# Mutations in a helical minibinder against the UPF0122 protein BGI42_05700

The starting design was a 94-residue minibinder that lay with its second and third helices against BGI42_05700, a UPF0122 protein from Clostridia.

Target sequence: MEDRVEISLLMDFYSSLLTEKQHSVMTLYYNDDLSLGEIAEINKTSRQAIHDLIKRCYKQLLSYESKLNLLQKSMKREENIMNFLEELKEKYSISNDEYLTFKEKLENL

Starting binder sequence: GARERWRAILAQIRRFIRRLRAKWLGWQERIARRYAARLQKDIAGPDTPANRRRFARTVKELEAFLRVHLAFRRNDPDYQELIRLLQEEIRASA

Folding the sequences together gives this model.
């Protein structure tokens, strides 16, 4: 079973590169948690066809990430922001309000 | 009953998310918010076997997410209470 957290994160970056049908099926399965049977009924196809479609979409998402690294870069950026904000809090005793203000400003970059 | 336990889980994950917002955790907070949204949707939905199965799967996935990706928060009382509630629900649905 694919890592649902990883797939949900990959969809944030790469869902626009999927066809409308691929995007719909992946959303139903991973975000809305419908069964293969439920999705198959909606799409008027077999459970096996839906399973195969999801499997191919997952491989496509991994292929995009291997080439573009958008998720990895985003996670590193977020880690760097976290480390910077914690350093400010520890070394300069900024208030919780200042912390949240800096966090919001950095999130919008 | 079951719905009372479900609402307690939703309240507790929202409390934990507020604690996450007090520190920057980025993608972990976003994933936790997605789980809260799924739980809220299931609680608002009909009392059907399909909906009960969806809630149970969400609970198991959330418990795993906390253990895998937020273990460094295991000493946080809000983390501990959320884990306790989730494990209770997993046992109740077994």
């Amino acid at each position: 079973m694919e890592d649902r957290v990883e797939i949900s994160l990959l969809m944030d970056f790469y869902s626009s590169l999927l066809t409308e049908k691929q995007h719909s099926v992946m959303t139903l399965y991973y975000n809305d948690d419908l069964s293969l049977g439920e999705i198959a009924e909606i799409n008027k196809t077999s459970r096996q066809a839906i399973h195969d479609l999801i499997k191919r979409c997952y491989k496509q998402l991994l292929s995009y990430e291997s080439k573009l690294n958008l998720l990895q870069k985003s996670m590193k950026r977020e880690e760097n922001i976290m480390n910077f904000l914690e350093e400010l809090k520890e070394k300069y005793s900024i208030s919780n309000d200042e912390y949240l203000t800096f966090k919001e400003k950095l999130e919008n970059l | 009953g079951a719905r009372e336990r479900w609402r307690a889980i939703l309240a507790q994950i929202r409390r934990f998310i507020r604690r996450l917002r007090a520190k920057w955790l980025g993608w972990q907070e976003r994933i936790a918010r997605r789980y809260a949204a799924r739980l809220q949707k299931d609680i608002a939905g009909p009392d059907t076997p399909a909906n009960r199965r969806r809630f149970a799967r969400t609970v198991k996935e959330l418990e795993a997410f906390l253990r895998v990706h937020l273990a460094f928060r295991r000493n946080d009382p809000d983390y501990q209470e959320l884990i306790r509630l989730l494990q209770e629900e997993i046992r109740a649905s077994a």

On the binder's second helix, Trp27 and Ile31 covered target Val5 and Leu9, flanked by salt bridges from Arg30 to target Glu78 and from Arg34 to target Asp12. Farther along, binder Arg38, Lys41, Arg54 and Arg57 faced an acidic stretch of the target comprising Asp32, Asp33 and Glu38.

Every structure and effect reported here came from computational prediction, not measurement. Each trial mutated the baseline, the best design up to that point, and only predicted improvements were carried forward.

## Trial 1: Arg38 to Glu, Arg54 to Lys

Predicted binding deteriorated after mutating arginine 38 to glutamate and arginine 54 to lysine. Arg38 had paired with target Asp33, and Arg54 with target Glu38. The mutant could not be placed reliably, so repulsion between the new carboxylate and the acidic stretch was only a plausible explanation.

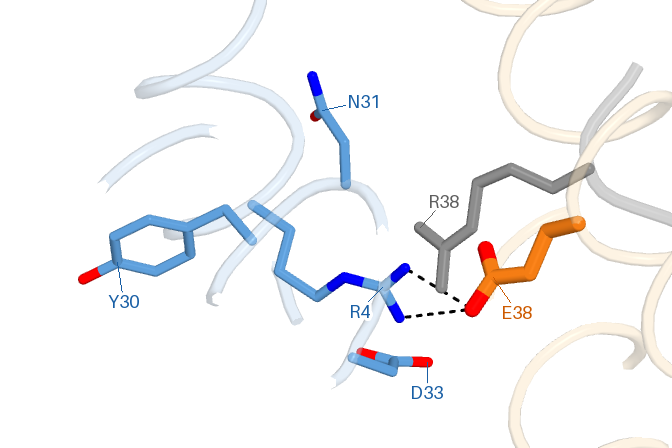
Arginine 38 to glutamate, with the old side chain gray, the new one orange, and target Arg4, Tyr30, Asn31 and Asp33 blue. Dashes in these pictures mark polar contacts in a single prediction; the text counts only contacts that most of the models share.

## Trial 2: Arg21 to Leu, Ala22 to Ser

With arginine 21 changed to leucine and alanine 22 to serine, modelled affinity held. Both first-helix residues had only grazed the target. Leu21 still brushed target Leu100, while Ser22 found no lasting partner, so little was at stake.

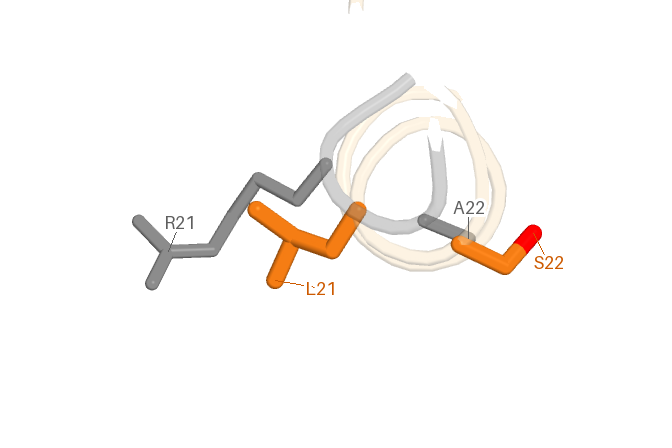
Arginine 21 to leucine and alanine 22 to serine, with no target residue near enough to draw.

## Trial 3: Asp42 to Lys

Following mutation of aspartate 42 to lysine, the binder was predicted to bind far more tightly. Asp42 had made no stable contact, whereas Lys42 lay against target Asp33 and formed a salt bridge. The reversal probably replaced repulsion near the acidic loop with attraction. Elsewhere, binder Ala22 settled against target Tyr99, and binder Trp24 exchanged packing on target Met82 for a backbone hydrogen bond to target Lys103. This became the baseline.

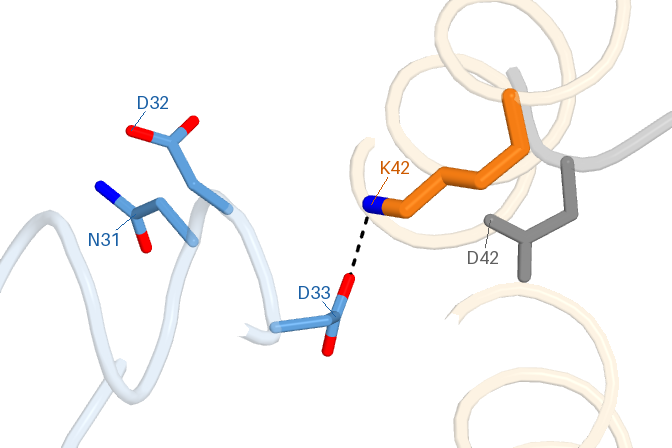
Aspartate 42 to lysine, beside target Asn31, Asp32 and Asp33.

## Trial 4: Ala22 to Val, Trp24 to Met

Mutating alanine 22 to valine and tryptophan 24 to methionine appeared to improve computed binding. Val22 kept target Leu100 as a neighbour but traded target Tyr99 for Asn96. In the binder's loop, Met24 preserved the backbone bond to target Lys103, and farther away binder His69 came to rest on target Val5. This trial alone could not apportion the gain, and both mutations were kept.

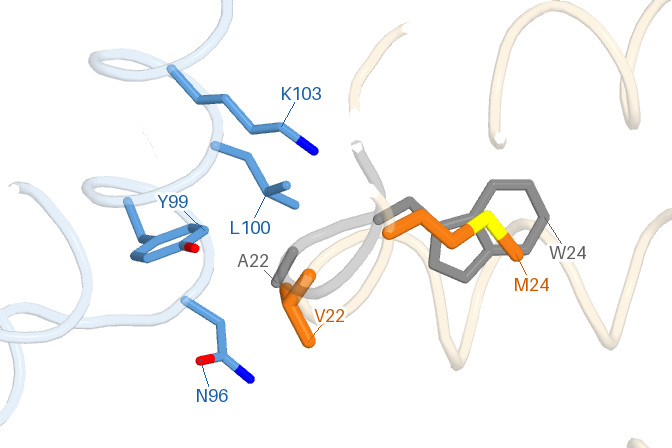
Alanine 22 to valine and tryptophan 24 to methionine, with target Asn96, Tyr99, Leu100 and Lys103.

## Trial 5: Gly26 to Lys, Tyr35 to Ile

Predicted binding remained comparable after changing glycine 26 to lysine and tyrosine 35 to isoleucine. Lys26 retained the backbone bond to target Glu78 and added packing there and on target Glu107, while position 35 lost a glancing contact with target Val5. Binder Arg30 switched from target Glu78 to Asp12, so gains and losses may have cancelled.

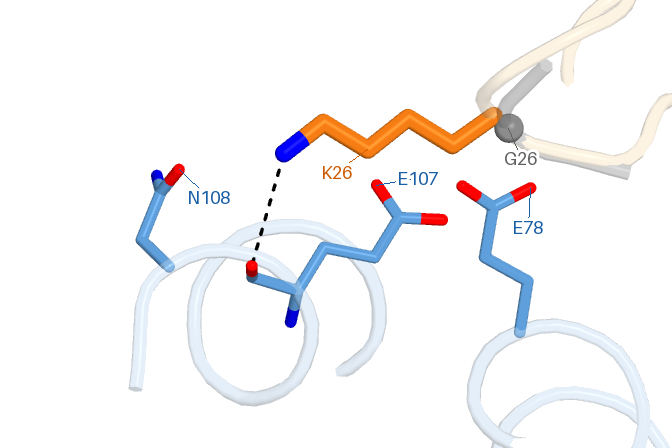
Glycine 26 to lysine, with target Glu78, Glu107 and Asn108.

## Trial 6: Ile31 to Phe, Tyr35 to Ile

When isoleucine 31 went to phenylalanine and tyrosine 35 to isoleucine, modelled affinity fell. Ile31 had covered target Val5 and Leu9; the ring met Val5 and Ser8 instead, and binder Arg34 lost its bond to that serine's backbone. Since Ile35 had been tolerated in trial 5, a poorly fitting Phe31 was the likelier cause.

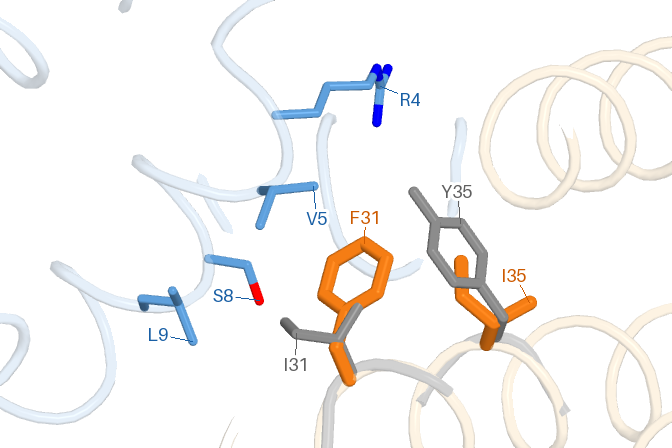
Isoleucine 31 to phenylalanine and tyrosine 35 to isoleucine, with target Arg4, Val5, Ser8 and Leu9.

## Trial 7: Val22 to Ala

After reverting valine 22 to alanine, the binder was expected to bind about as tightly as the baseline. The smaller side chain returned from target Asn96 to Tyr99 while staying on target Leu100. With valine dispensable, the gain in trial 4 probably came from replacing binder Trp24. The baseline retained Val22.

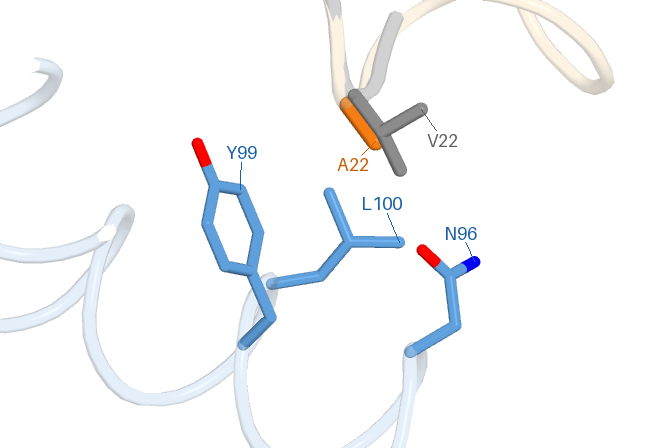
Valine 22 to alanine, with target Asn96, Tyr99 and Leu100.

## Trial 8: Met24 to Leu

Changing methionine 24 to leucine appeared to leave predicted binding unaffected. The hydrogen bond to target Lys103 survived, as one might expect of a main-chain interaction. Either aliphatic residue seemed preferable to tryptophan, though the contacts did not show why.

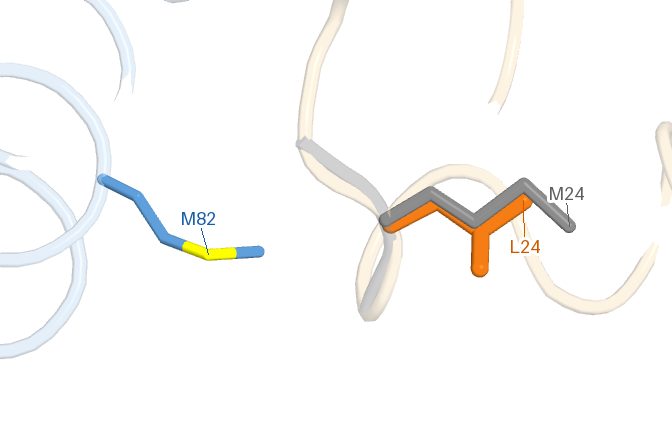
Methionine 24 to leucine, near target Met82.

## Trial 9: Val22 to Phe, Arg30 to Ser

Computed binding deteriorated after mutating valine 22 to phenylalanine and arginine 30 to serine. Phe22 lay on target Tyr99 and Leu100, much as alanine had. The short, neutral Ser30 gave up the salt bridge to target Glu78, and binder Arg34 lost its hydrogen bonding to target Ser8. These polar losses offered the readier explanation, although neither mutation was tested alone.

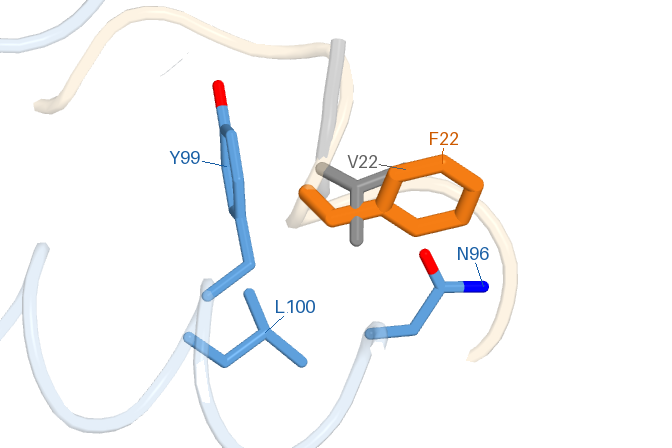
Valine 22 to phenylalanine, with target Asn96, Tyr99 and Leu100.

## Trial 10: Arg57 to Phe

With arginine 57 changed to phenylalanine, predicted affinity held. The arginine had hydrogen-bonded to target Tyr29 and the backbone of target Asp33 and Leu34, but sat near the positive target Arg4. The ring instead leaned on target Arg4 and Asp33. New packing and reduced repulsion may have offset the lost bonds.

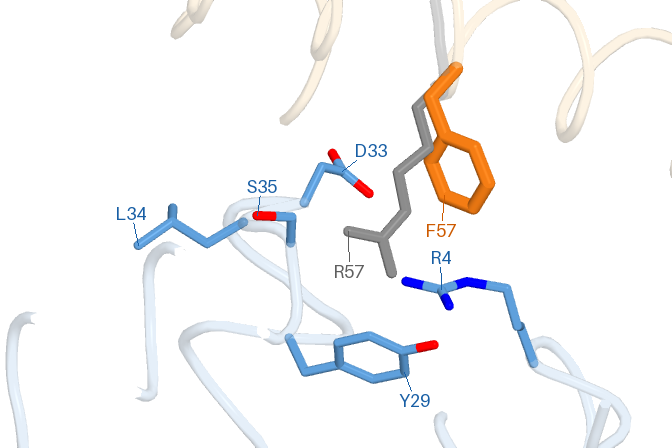
Arginine 57 to phenylalanine, with target Arg4, Tyr29, Asp33, Leu34 and Ser35.

## Trial 11: Arg34 to Asn

Following mutation of arginine 34 to asparagine, the binder was predicted to bind less tightly. Arg34 had hydrogen-bonded to target Ser8 and paired with target Asp12, whereas Asn34 merely skimmed target Asn31. Asparagine presumably lacked both the reach and the charge for this site.

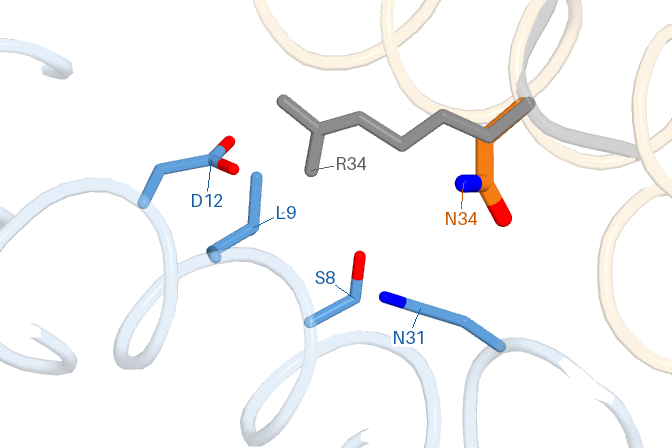
Arginine 34 to asparagine, with target Ser8, Leu9, Asp12 and Asn31.

## Trial 12: Leu20 to Asn, Glu61 to His

Changing leucine 20 to asparagine and glutamate 61 to histidine appeared to improve modelled binding. Position 20 had no persistent target contact before or after. Glu61 had formed a salt bridge with target Arg4 at the price of sitting near target Asp33; histidine, which can donate and accept hydrogen bonds, bonded to both. Binder Arg57 also gained a salt bridge to target Glu38. Relief of the charge conflict was a reasonable inference, though His61 was not isolated. Both mutations entered the baseline.

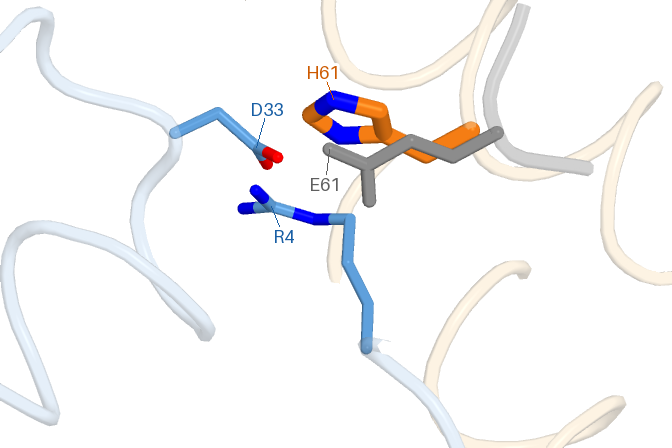
Glutamate 61 to histidine, with target Arg4 and Asp33.

## Trial 13: Arg38 to Lys, His69 to Ile

Predicted binding stayed comparable after mutating arginine 38 to lysine and histidine 69 to isoleucine. Lys38 still reached target Tyr30 and Asn31 but lacked the salt bridge to target Asp33. Ile69 left target Asp3 and Val5 for Met1 and Glu2. The lost bridge seemed dispensable in this setting, perhaps because binder Lys42 engaged the same aspartate.

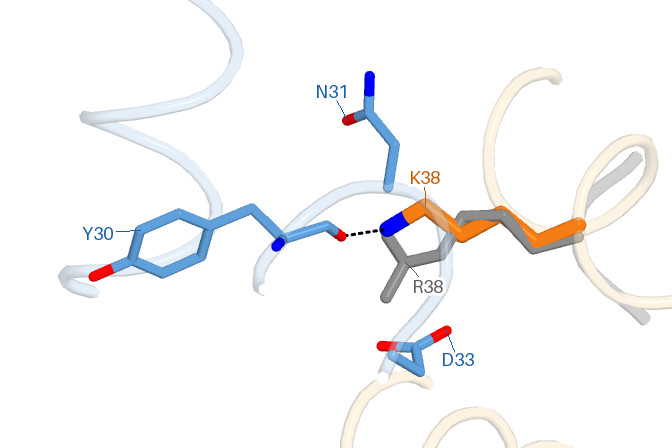
Arginine 38 to lysine, with target Tyr30, Asn31 and Asp33.

## Trial 14: Arg21 to Met

When arginine 21 went to methionine, computed affinity held steady. Both side chains rested on target Leu100, and Met21 added a backbone bond to target Lys103. As with leucine earlier, losing the charge here seemed unimportant.

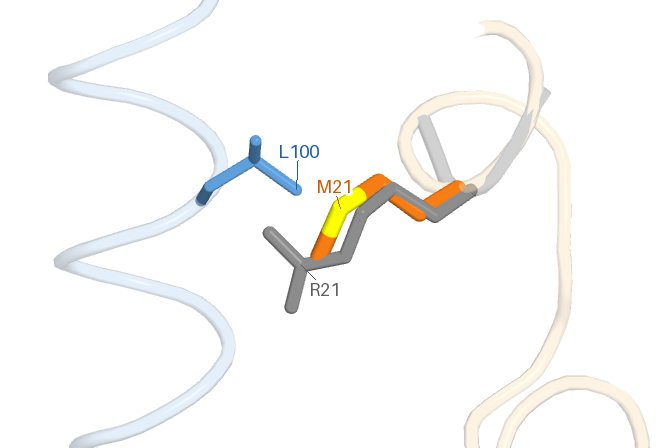
Arginine 21 to methionine, beside target Leu100.

## Trial 15: Gly26 to Arg, Thr58 to Val

After changing glycine 26 to arginine and threonine 58 to valine, the binder was expected to bind about as well as the baseline. Arg26 added hydrogen bonds to target Glu107 and Asn108, and binder Arg30 again moved from target Glu78 to Asp12. Val58, lacking a hydroxyl, could only pack against target Asp33, which also lost its bond to binder His61. The changes may have balanced.

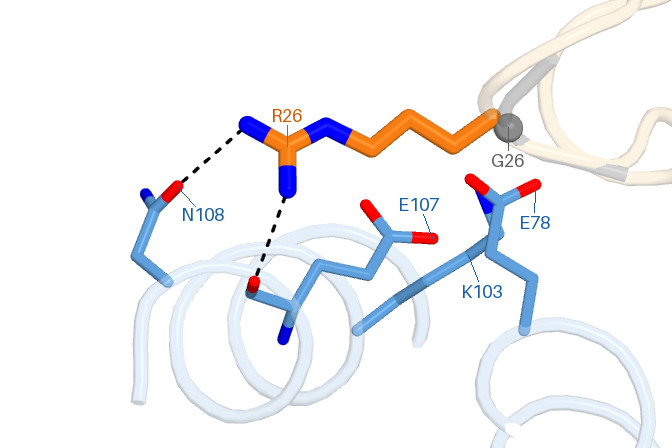
Glycine 26 to arginine, with target Glu78, Lys103, Glu107 and Asn108.

## Trial 16: Arg34 to Pro

Mutating arginine 34 to proline appeared to impair predicted binding. The links to target Ser8 and Asp12 disappeared, as they had with asparagine, and binder His69 lost a hydrogen bond to target Asp3. Proline, having no backbone amide hydrogen, may also have strained the helix.

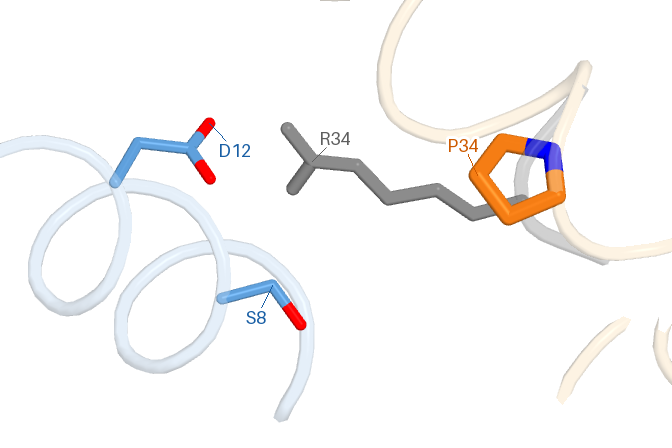
Arginine 34 to proline, with target Ser8 and Asp12.

## Trial 17: Met24 to Leu

Modelled binding remained comparable when methionine 24 to leucine was repeated on the newer baseline. The backbone bond to target Lys103 again persisted, supporting the view that these similarly sized side chains were interchangeable.

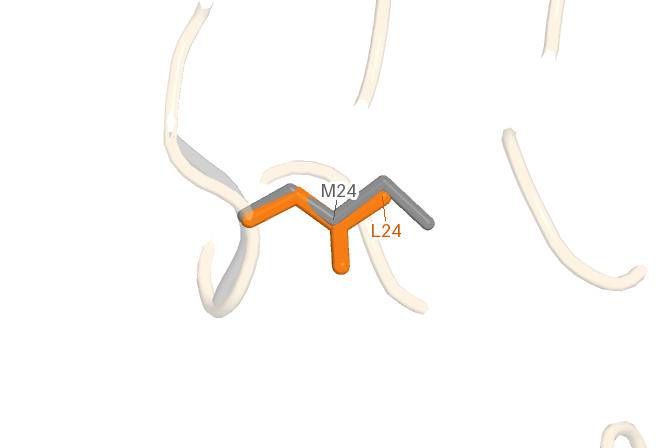
Methionine 24 to leucine, with no target residue close enough to show.

## Trial 18: Leu25 to Tyr, Arg53 to His

With leucine 25 changed to tyrosine and arginine 53 to histidine, predicted affinity held. Tyr25 covered target Glu79 and Met82 just as leucine had, suggesting room for a ring. His53 gave up only a marginal contact with target Glu38.

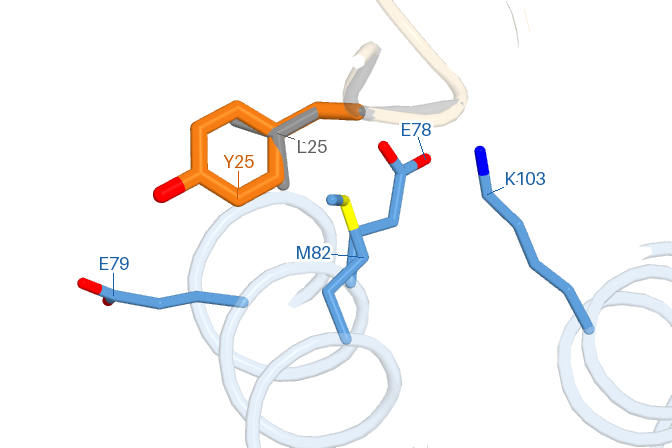
Leucine 25 to tyrosine, with target Glu78, Glu79, Met82 and Lys103.

## Trial 19: Arg34 to Lys, Lys41 to Tyr

Following mutation of arginine 34 to lysine and lysine 41 to tyrosine, the binder was predicted to bind about as tightly as before. Unlike asparagine or proline, Lys34 preserved the interactions with target Ser8 and Asp12, implying that length and positive charge were what mattered. Tyr41 lost the salt bridge to target Asp32, possibly offset by a new one from binder Arg53 to target Glu38.

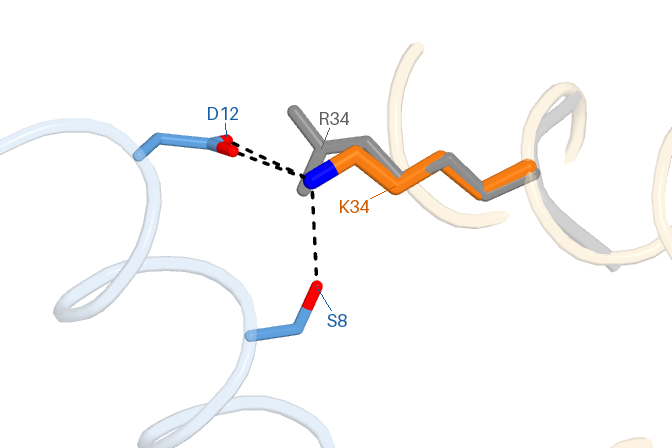
Arginine 34 to lysine, with target Ser8 and Asp12.

## The resulting design

The best design was that of trial 12, predicted to bind far better than the start. It carried leucine 20 to asparagine, alanine 22 to valine, tryptophan 24 to methionine, aspartate 42 to lysine and glutamate 61 to histidine.

Final binder sequence: GARERWRAILAQIRRFIRRNRVKMLGWQERIARRYAARLQKKIAGPDTPANRRRFARTVKHLEAFLRVHLAFRRNDPDYQELIRLLQEEIRASA

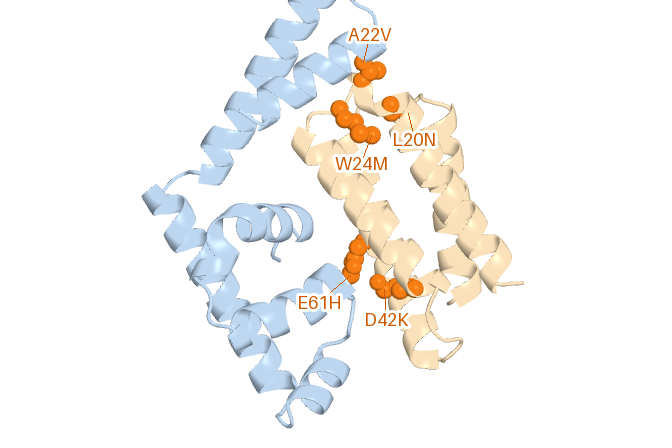
The whole final complex, with the target pale blue, the binder pale orange and side chains that differ from the start as orange spheres.

## What this target wants from a binder

The predictions favored positive charge facing the target's acidic loop, most clearly lysine at binder position 42 against target Asp33, with basic residues retained at 38 and 54. At binder position 61, between target Arg4 and Asp33, they appeared to prefer a hydrogen-bonding histidine to an acid.

Along the second helix, they favored a long cation at 34, either arginine or lysine, to reach target Ser8 and Asp12. The best model also kept Arg30 opposite target Glu78, and Ile31 with the never-mutated Trp27 over target Val5 and Leu9. In the binder's loop, methionine or leucine seemed to suit position 24, while positions 21, 25, 26 and 57 tolerated substitution without benefit.

The predictions argued against an acid at 42 and asparagine or proline at 34. Less directly, from paired mutations, they also disfavored an acid at 38, an aromatic ring at 31 and a short neutral residue at 30.